# Nanobody mutations against chemotaxis protein CheW

Target, CheW from Cyanophyceae: MTDSFEADLDSLALPDSSYFLTQVGRRRLAFPSTEIAEVMLVDRSQVLSLPFYQPSLLGVVHVQGQLVPLVTLQVLLEGASGVTREVFNAVQLNASSQLAGIALVIDQLVGNCTAEQLAQDSTIEPFNPEIVPADLWQPRRWIPLAV

Starting nanobody, numbered sequentially along the chain: QVQLQESGGGLVQAGGSLRLSCAASGGTKSPRYMAWFRQAPGKAREFAAGINWSGRFIDYEDSVKGRFTISRDNAKNTMYLQMNSLKPEDTAVYYCAALQVVLSFYTNREELYPYWGKGTQVTVSS

Predicted structure:
């Protein structure tokens, strides 16, 4: 326990020094690696559209037996109409995260950065989960009401 | 923080074999993907081989396919590279790299890897 505890203390003092760097529209967004369950490619044909929801909700996609909301971050951040693509890059967040396992569409994978680099480079913004509307964070909105 | 330590490098004659090891420590969980990159003198660093956490997704650069075998022992949190039929062109510093994020594509892009070892020298004499 003792020697490995020093590595744990580094994690606690800075929960994750590694960020996954992405491009979303004109922005570079950094996601804490500990908040990511998976980075995936989603074929447009796999997406079930939900036309009476917000424009930022591209639809739902099947991931390992679950229907997962697929949210287009560019629409949320820049108000753009979504870009038509055949394949989407998406970051699925952990089920324990503030966003409860929602998948976020990004434009490109850029690389990684440390917390130090993030603090020193004002052109990189940390992902703020509060930009996603709260009604997308409540899993029971995706479960039909019992009748 | 994940820390990576390579071992097993050295000098070997062409046609010989070496086994590289990379021990991972210090992370909150085992790396989701581990890879070997190599940098020959005067050349850019390039992907050689990679393996995911389950050992079911393995990727090789074409020039090493069939000669190198990557494997992983999760009980020891260690990745291995068995290098057979070595050629002088395999002379390089071999680096261990790791990802904590589940990713099954673009694994040859070195800029996606946050964690790197210091490298171990492999020299293949003719």
């Amino acid at each position: 326990m003792t020697d490995s505890f020093e590595a744990d203390l580094d994690s606690l003092a800075l929960p994750d020094s590694s960020y996954f760097l992405t491009q979303v529209g004109r922005r570079r967004l950094a996601f804490p690696s500990t908040e990511i369950a998976e980075v995936m490619l989603v074929d447009r044909s796999q997406v079930l559209s939900l036309p009476f929801y917000q424009p930022s909700l591209l639809g739902v996609v099947h991931v390992q037996g679950q229907l997962v909301p697929l949210v287009t971050l560019q629409v949320l951040l820049e108000g753009a109409s979504g870009v038509t693509r055949e394949v989407f890059n998406a970051v699925q967040l952990n089920a324990s995260s503030q966003l409860a396992g929602i998948a976020l569409v990004i434009d490109q994978l850029v690389g990684n950065c440390t917390a130090e680099q993030l603090a020193q480079d004002s052109t990189i913004e940390p992902f703020n989960p509060e930009i996603v509307p709260a009604d997308l964070w409540q899993p029971r909105r995706w479960i039909p009401l019992a009748v | 923080q994940v820390q990576l330590q390579e071992s097993g490098g050295g000098l070997v004659q062409a046609g010989g074999s070496l086994r590289l090891s990379c021990a991972a420590s210090g992370g909150t969980k085992s790396p989701r993907y581990m890879a070997w990159f190599r940098q020959a003198p005067g050349k850019a660093r390039e992907f050689a081989a990679g393996i995911n956490w389950s050992g079911r997704f393995i990727d090789y650069e074409d020039s090493v396919k069939g000669r190198f075998t990557i494997s992983r022992d999760n009980a020891k949190n260690t990745m291995y590279l068995q290098m057979n039929s070595l050629k002088p062109e395999d002379t390089a510093v071999y680096y261990c790299a790791a990802l904590q994020v589940v990713l099954s594509f673009y694994t040859n892009r070195e800029e996606l890897y946050p964690y790197w070892g210091k490298g171990t020298q492999v020299t293949v004499s003719s």

Nothing here is measured: all structures and effects on binding are computed predictions.

## V101L, E111N

In the binder's CDR3 loop, Val101 rests against target Ser33 and Ile36, and the Glu111 backbone hydrogen-bonds to target Asn112. With both mutated, predicted binding is weaker, and the starting design remains the template. No reliable pose emerges to show which mutation is responsible.

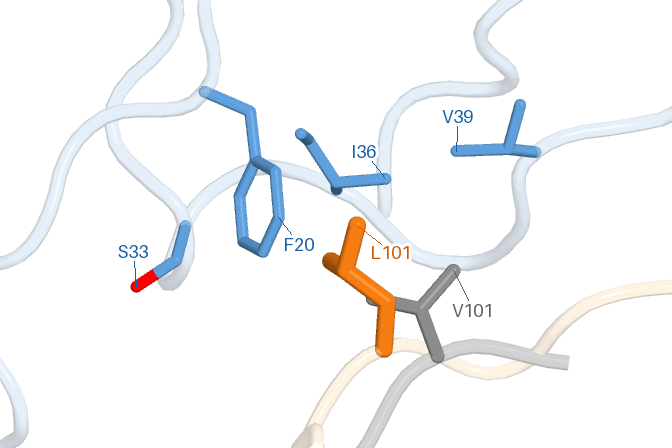
V101L near target Phe20, Ser33 and Ile36, with the old side chain gray, the new one orange and target residues blue. Only one of the repeated predictions is pictured each time, with dashes for its possible hydrogen bonds; the text follows the consensus of the predictions, so the two can differ.

## V102Q, F105S, Y106T, E111L

Binder Val102 touches target Glu38 and pairs backbones with Val39. Binder Phe105 covers target Val39, Met40, Leu41 and Leu109, sharing the last with binder Tyr106. Replacing these and Glu111 sharply decreases predicted affinity. The pose is uncertain, but losing both aromatic rings plausibly removes hydrophobic packing.

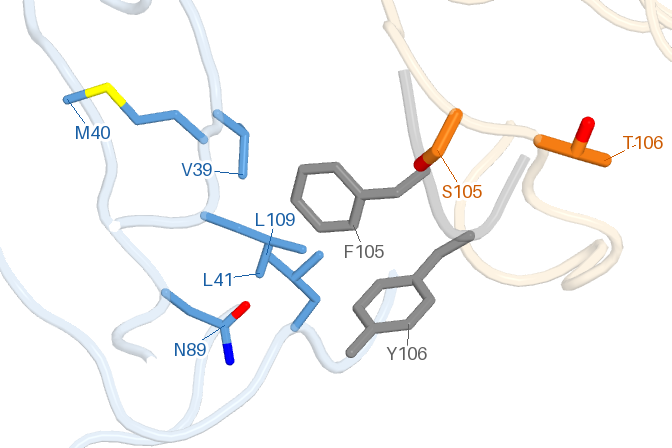
F105S and Y106T overlaid on the template pose, near target Val39, Met40, Leu41 and Leu109.

## V101I, F105L, Y113G, Y115L

Besides Val101 and Phe105, this variant changes Tyr113, whose backbone bonds to target Asn112, and Tyr115, which grazes target Asp16 and Ser18. It is a far poorer predicted binder and cannot be placed reliably. Glycine may loosen the loop, while leucine may fill less of the Phe105 site.

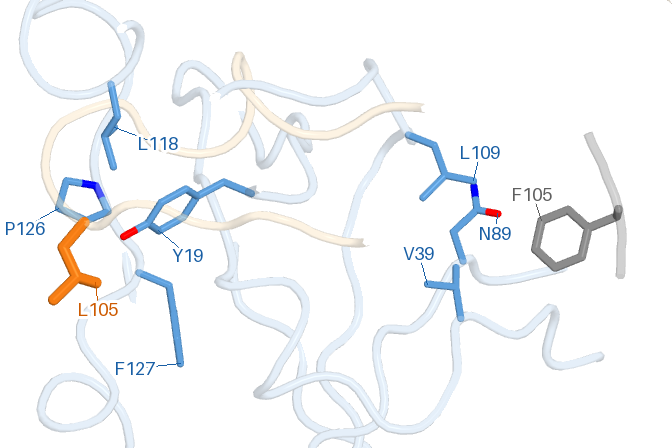
F105L overlaid on the template pose, near target Val39, Asn89 and Leu109.

## V102M, L103R, Y106S, L112Q

Binder Leu103 contacts target Val39, and binder Leu112 lies against target Phe20, Leu109 and Gly111. Mutating them with Val102 and Tyr106 makes predicted binding much weaker. There is no dependable pose, though polar replacements for the leucines probably suit this nonpolar surface badly.

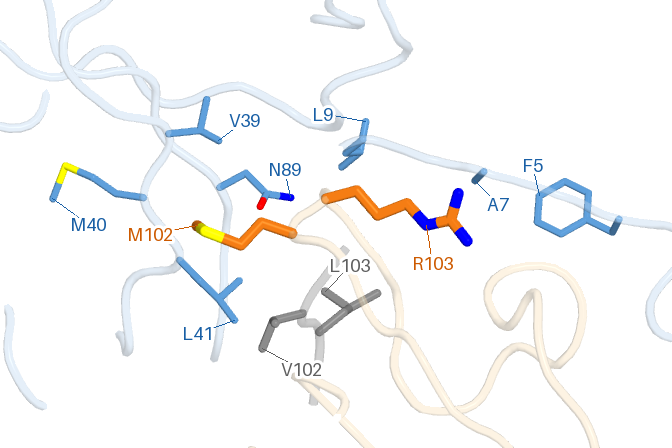
V102M and L103R with target Val39, Met40 and Leu41.

## V101I, V102A, L103F, Y106V

Binder Val101, Val102 and Leu103 run along target Ser33, Ile36, Glu38 and Val39, while Tyr106 meets target Leu109. The variant outperforms the template in silico and replaces it.

Ile101 and Phe103 keep their predecessors' contacts and both reach target Phe20. Ala102 retains the backbone pairing, and binder Ser104 gains backbone hydrogen bonds to target Glu38 and Val39. Val106 has no stable contact, and binder Leu112 leaves target Gly111. Fuller burial of Phe20 and closer strand pairing may explain the gain, but no mutation is isolated.

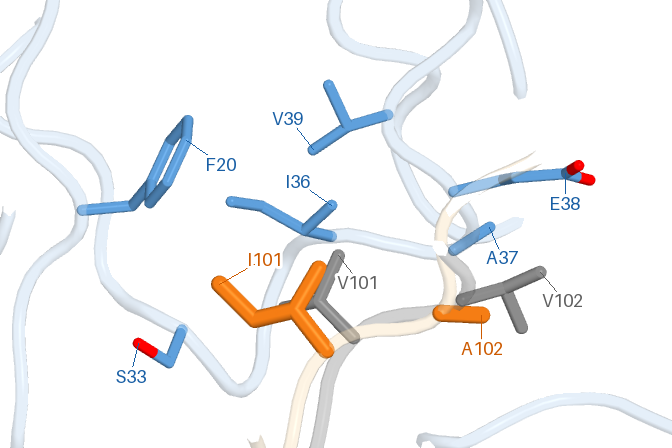
V101I and V102A with target Phe20, Ile36, Glu38 and Val39.

## Y33M, Q100N

Neither binder Tyr33, in CDR1, nor Gln100, in CDR3, steadily touches the target. Predicted affinity increases greatly, and both mutations join the template.

The new residues also lack stable contacts. Binder Ser104 even loses its backbone bond to target Glu38, and Phe105 its contact with target Leu109. The contacts do not explain the gain, although an effect on loop shape is possible.

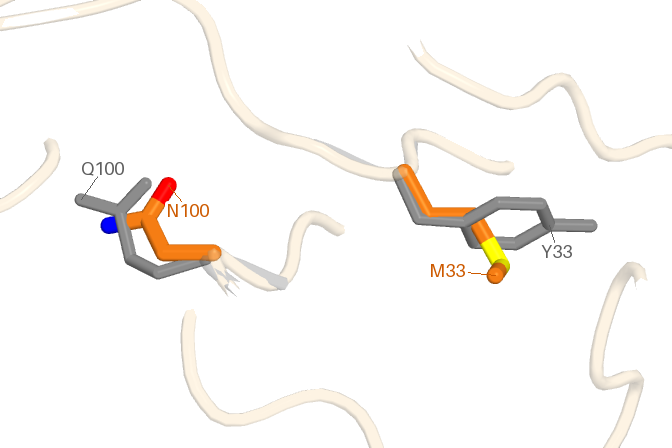
Q100N and Y33M, with no target residue close enough to draw.

## S104I, P114Y

Binder Ser104 touches target Glu38 and hydrogen-bonds to the backbones of Val39 and Leu41, while Pro114 sits against target Asn112. This pair underperforms badly in silico, leaving the pose unresolved. Branched isoleucine may crowd the target strand, and it lacks serine's hydroxyl.

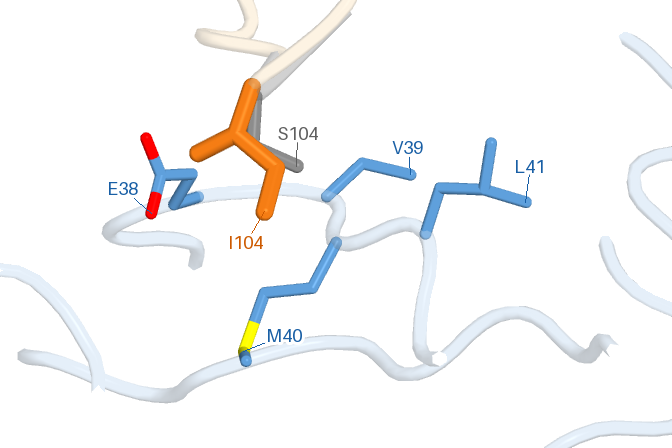
S104I overlaid on the template pose, beside target Glu38 through Leu41.

## A102I, F103P

Binder Ala102 pairs with the target Val39 backbone, and Phe103 covers target Phe20 and Val39. The result is a much poorer predicted binder with no trustworthy pose. Proline removes the aromatic ring and a backbone NH, which could disrupt both packing and strand geometry.

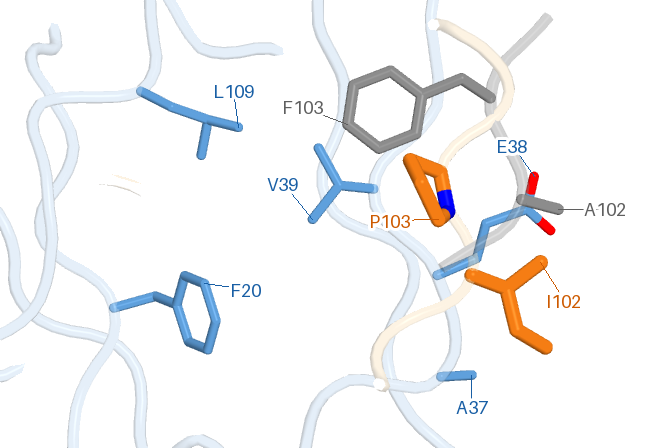
A102I and F103P with target Phe20, Glu38 and Val39.

## I101V, F103L, F105P, P114N

Binder Ile101 and Phe103, both on target Phe20, revert to their starting identities. Phe105, spanning target Val39 to Leu41, and Pro114, on target Asn112, also change. Predicted affinity decreases.

The pose shifts. Val101 and Asn114 keep their positions' contacts, but Leu103 loses target Phe20 and Pro105 touches only target Leu41. Binder Ser104 rearranges its hydrogen bonds, apparently without making up for the lost aromatic packing.

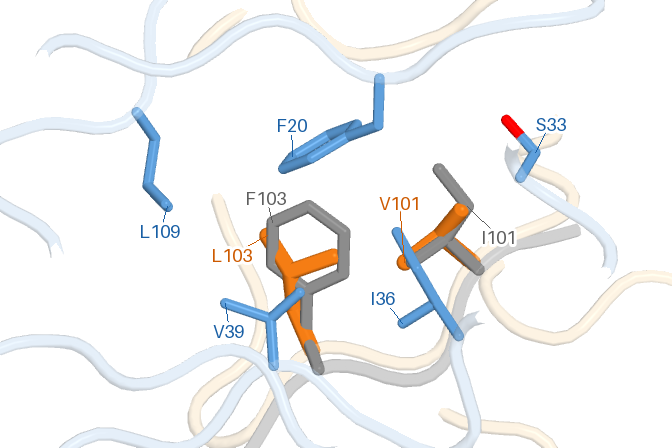
I101V and F103L near target Phe20, Ile36 and Val39, with the template overlaid on the variant's pose.

## I101R, F103W

Binder Ile101 nestles among target Phe20, Ser33 and Ile36, with binder Phe103 sharing Phe20. Predicted binding is far weaker after these mutations. Without a reliable pose, buried charge and excess bulk are only plausible causes.

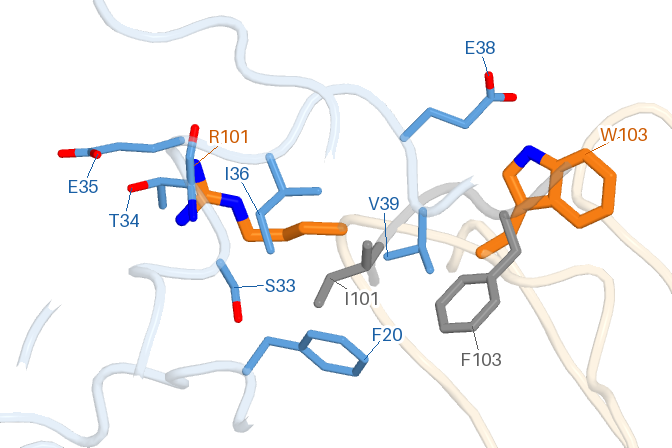
F103W and I101R overlaid on the template pose, near target Phe20, Ser33, Ile36 and Val39.

## G55T, R109Q

Binder Gly55, in CDR2, has no stable target contact. Binder Arg109 leans on target Leu109 and hydrogen-bonds to its backbone. The variant is a better predicted binder and becomes the template.

Gln109 keeps the hydrogen bond without the packing, and Thr55 stays off the interface. A neutral amide may be cheaper to desolvate than arginine, though an indirect contribution from Thr55 cannot be excluded.

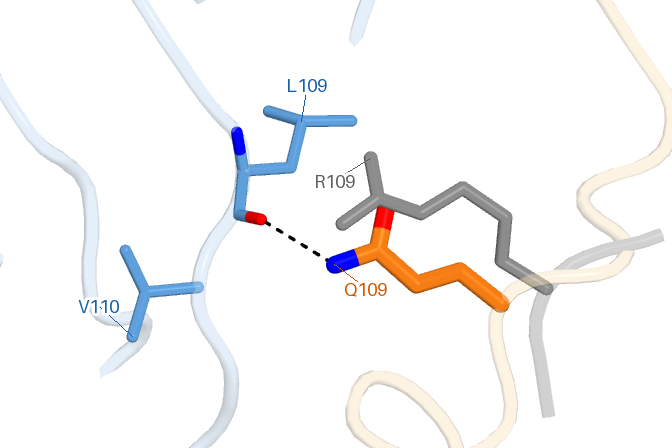
R109Q with target Leu109 and Val110.

## A102G, P114Y

Binder Ala102 contacts target Glu38, and Pro114 contacts target Asn112. Changing both yields a variant that underperforms in silico. Gly102 keeps the backbone pairing but loses target Glu38, while Tyr114 adds target Ser18 and binder Leu112 regains target Gly111. Greater loop flexibility may outweigh these added contacts.

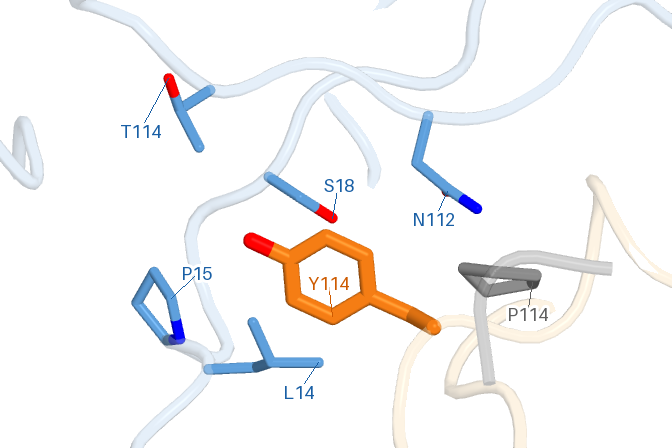
P114Y with target Leu14, Ser18 and Asn112.

## A102Y, S104Y, F105W, L112A

Binder Ala102, Ser104 and Phe105 line the target strand from Glu38 to Leu41, and Leu112 now contacts target Phe20, Leu109 and Val110. Predicted affinity decreases steeply, and no pose is convincing. Large rings may obstruct strand pairing, while alanine probably leaves a hydrophobic gap.

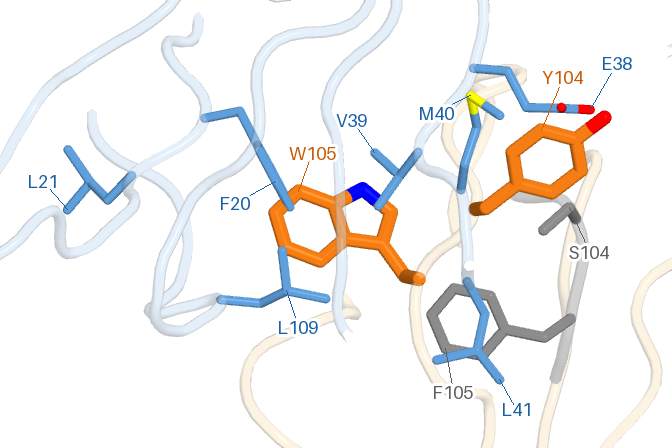
F105W and S104Y overlaid on the template pose, beside target Glu38 through Leu41.

## F103S, Y113V

Binder Phe103 lies on target Phe20 and Val39, whereas Tyr113 now only brushes target Asn112. The variant is a far poorer predicted binder. Its placement is uncertain, but loss of the Phe103 ring seems the likelier cause.

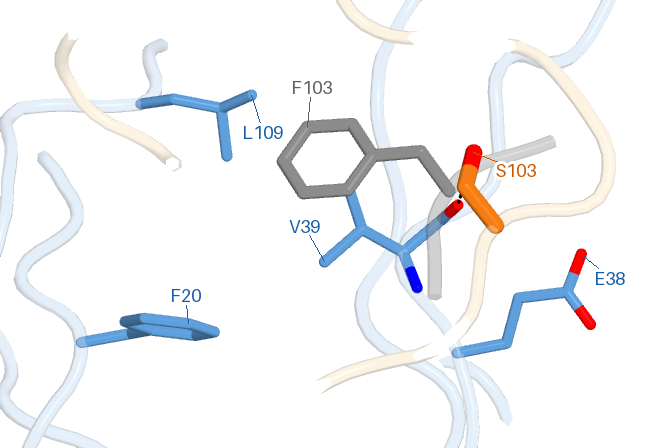
F103S with target Phe20, Val39 and Leu109.

## A102R, L112H

Binder Ala102 adjoins target Glu38, and Leu112 covers target Phe20, Leu109 and Val110. With arginine and histidine in their places, predicted binding is weaker.

Arg102 forms a salt bridge with target Glu38. His112 loses target Phe20 and Val110 and bonds to the target Leu109 backbone, while binder Gln109 loses its bond there. The new polar contacts probably do not repay the lost hydrophobic burial.

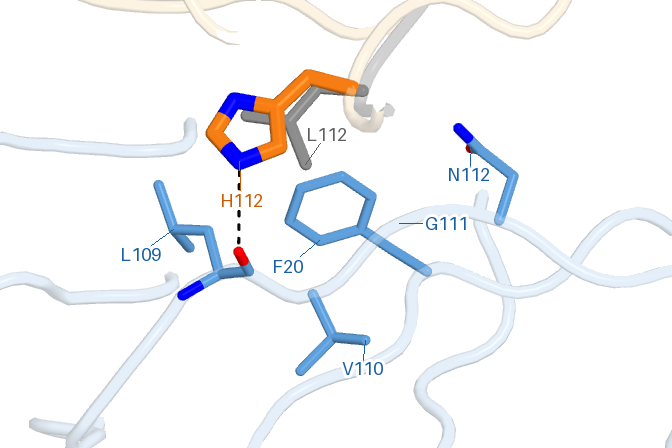
L112H with target Phe20, Leu109, Val110 and Asn112.

## I101L, Y113M

Binder Ile101 meets target Phe20, Ser33 and Ile36, and Tyr113 skims target Asn112. In silico, the variant underperforms. Both new residues keep the same partners, so the contacts offer no explanation. Isoleucine's beta branching might better support an extended backbone.

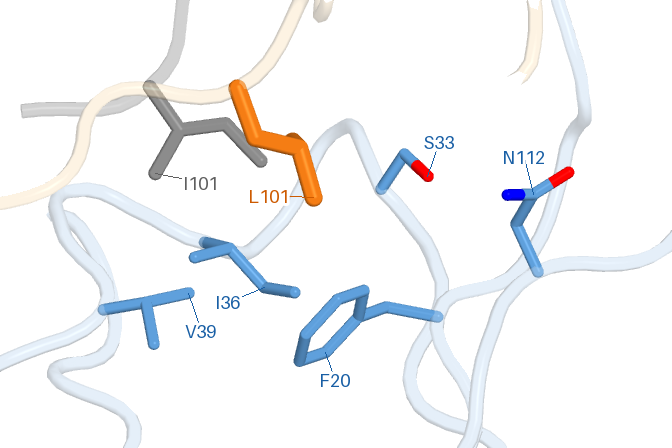
I101L with target Phe20, Ser33 and Ile36.

## F105G, Y115W

Binder Phe105 spans target Val39, Met40 and Leu41, while Tyr115 lightly touches target Leu14. A large decrease in predicted affinity follows. Gly105 makes no stable contact, Trp115 only grazes target Asp16 and Ser17, and binder Ser104 loses its packing against target Glu38. Removing the phenyl ring is the likeliest cause.

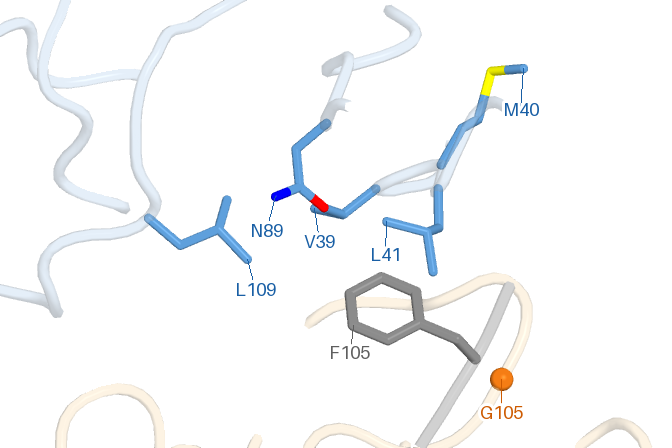
F105G with target Val39, Met40 and Leu41.

## Y33M, G55T, Q100N, V101I, V102A, L103F, Y106V, R109Q

The best design carries these mutations. It is a far better predicted binder than the start, with a confidently modelled interface.

Final sequence: QVQLQESGGGLVQAGGSLRLSCAASGGTKSPRMMAWFRQAPGKAREFAAGINWSTRFIDYEDSVKGRFTISRDNAKNTMYLQMNSLKPEDTAVYYCAALNIAFSFVTNQEELYPYWGKGTQVTVSS

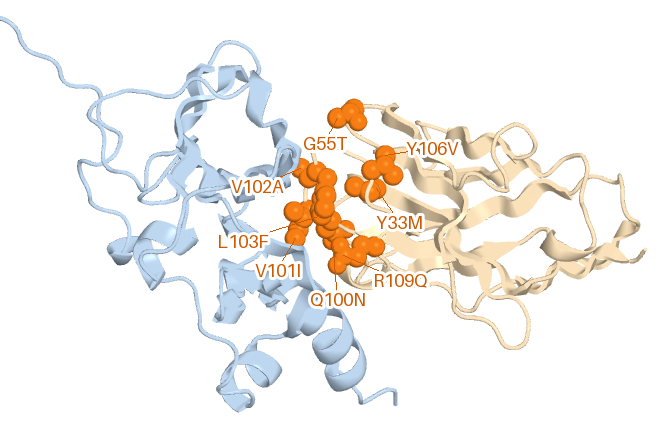
The final complex, with the target pale blue, the binder pale orange and side chains that differ from the start as orange spheres.

The predictions favor a CDR3 that pairs with the target strand around Val39 and covers the neighboring hydrophobic surface. Because mutations come in groups, preferences at single positions are inferences.

Small binder residues suit the strand pairing: alanine at 102 and serine at 104. Hydrophobic ones supply the packing, with Ile101, Phe103 and Leu112 around target Phe20, and Phe105 across target Val39 to Leu41. Binder Gln109 offers a neutral hydrogen bond to the target Leu109 backbone, and Pro114 rests on target Asn112. Binder Met33 and Asn100 are favored as a pair despite lacking steady contacts.

The predictions disfavor variants that put charged or polar side chains at binder positions 101, 103 or 112, add bulk at 102 or 104, introduce glycine or proline within 102 to 105, or replace either Phe103 or Phe105.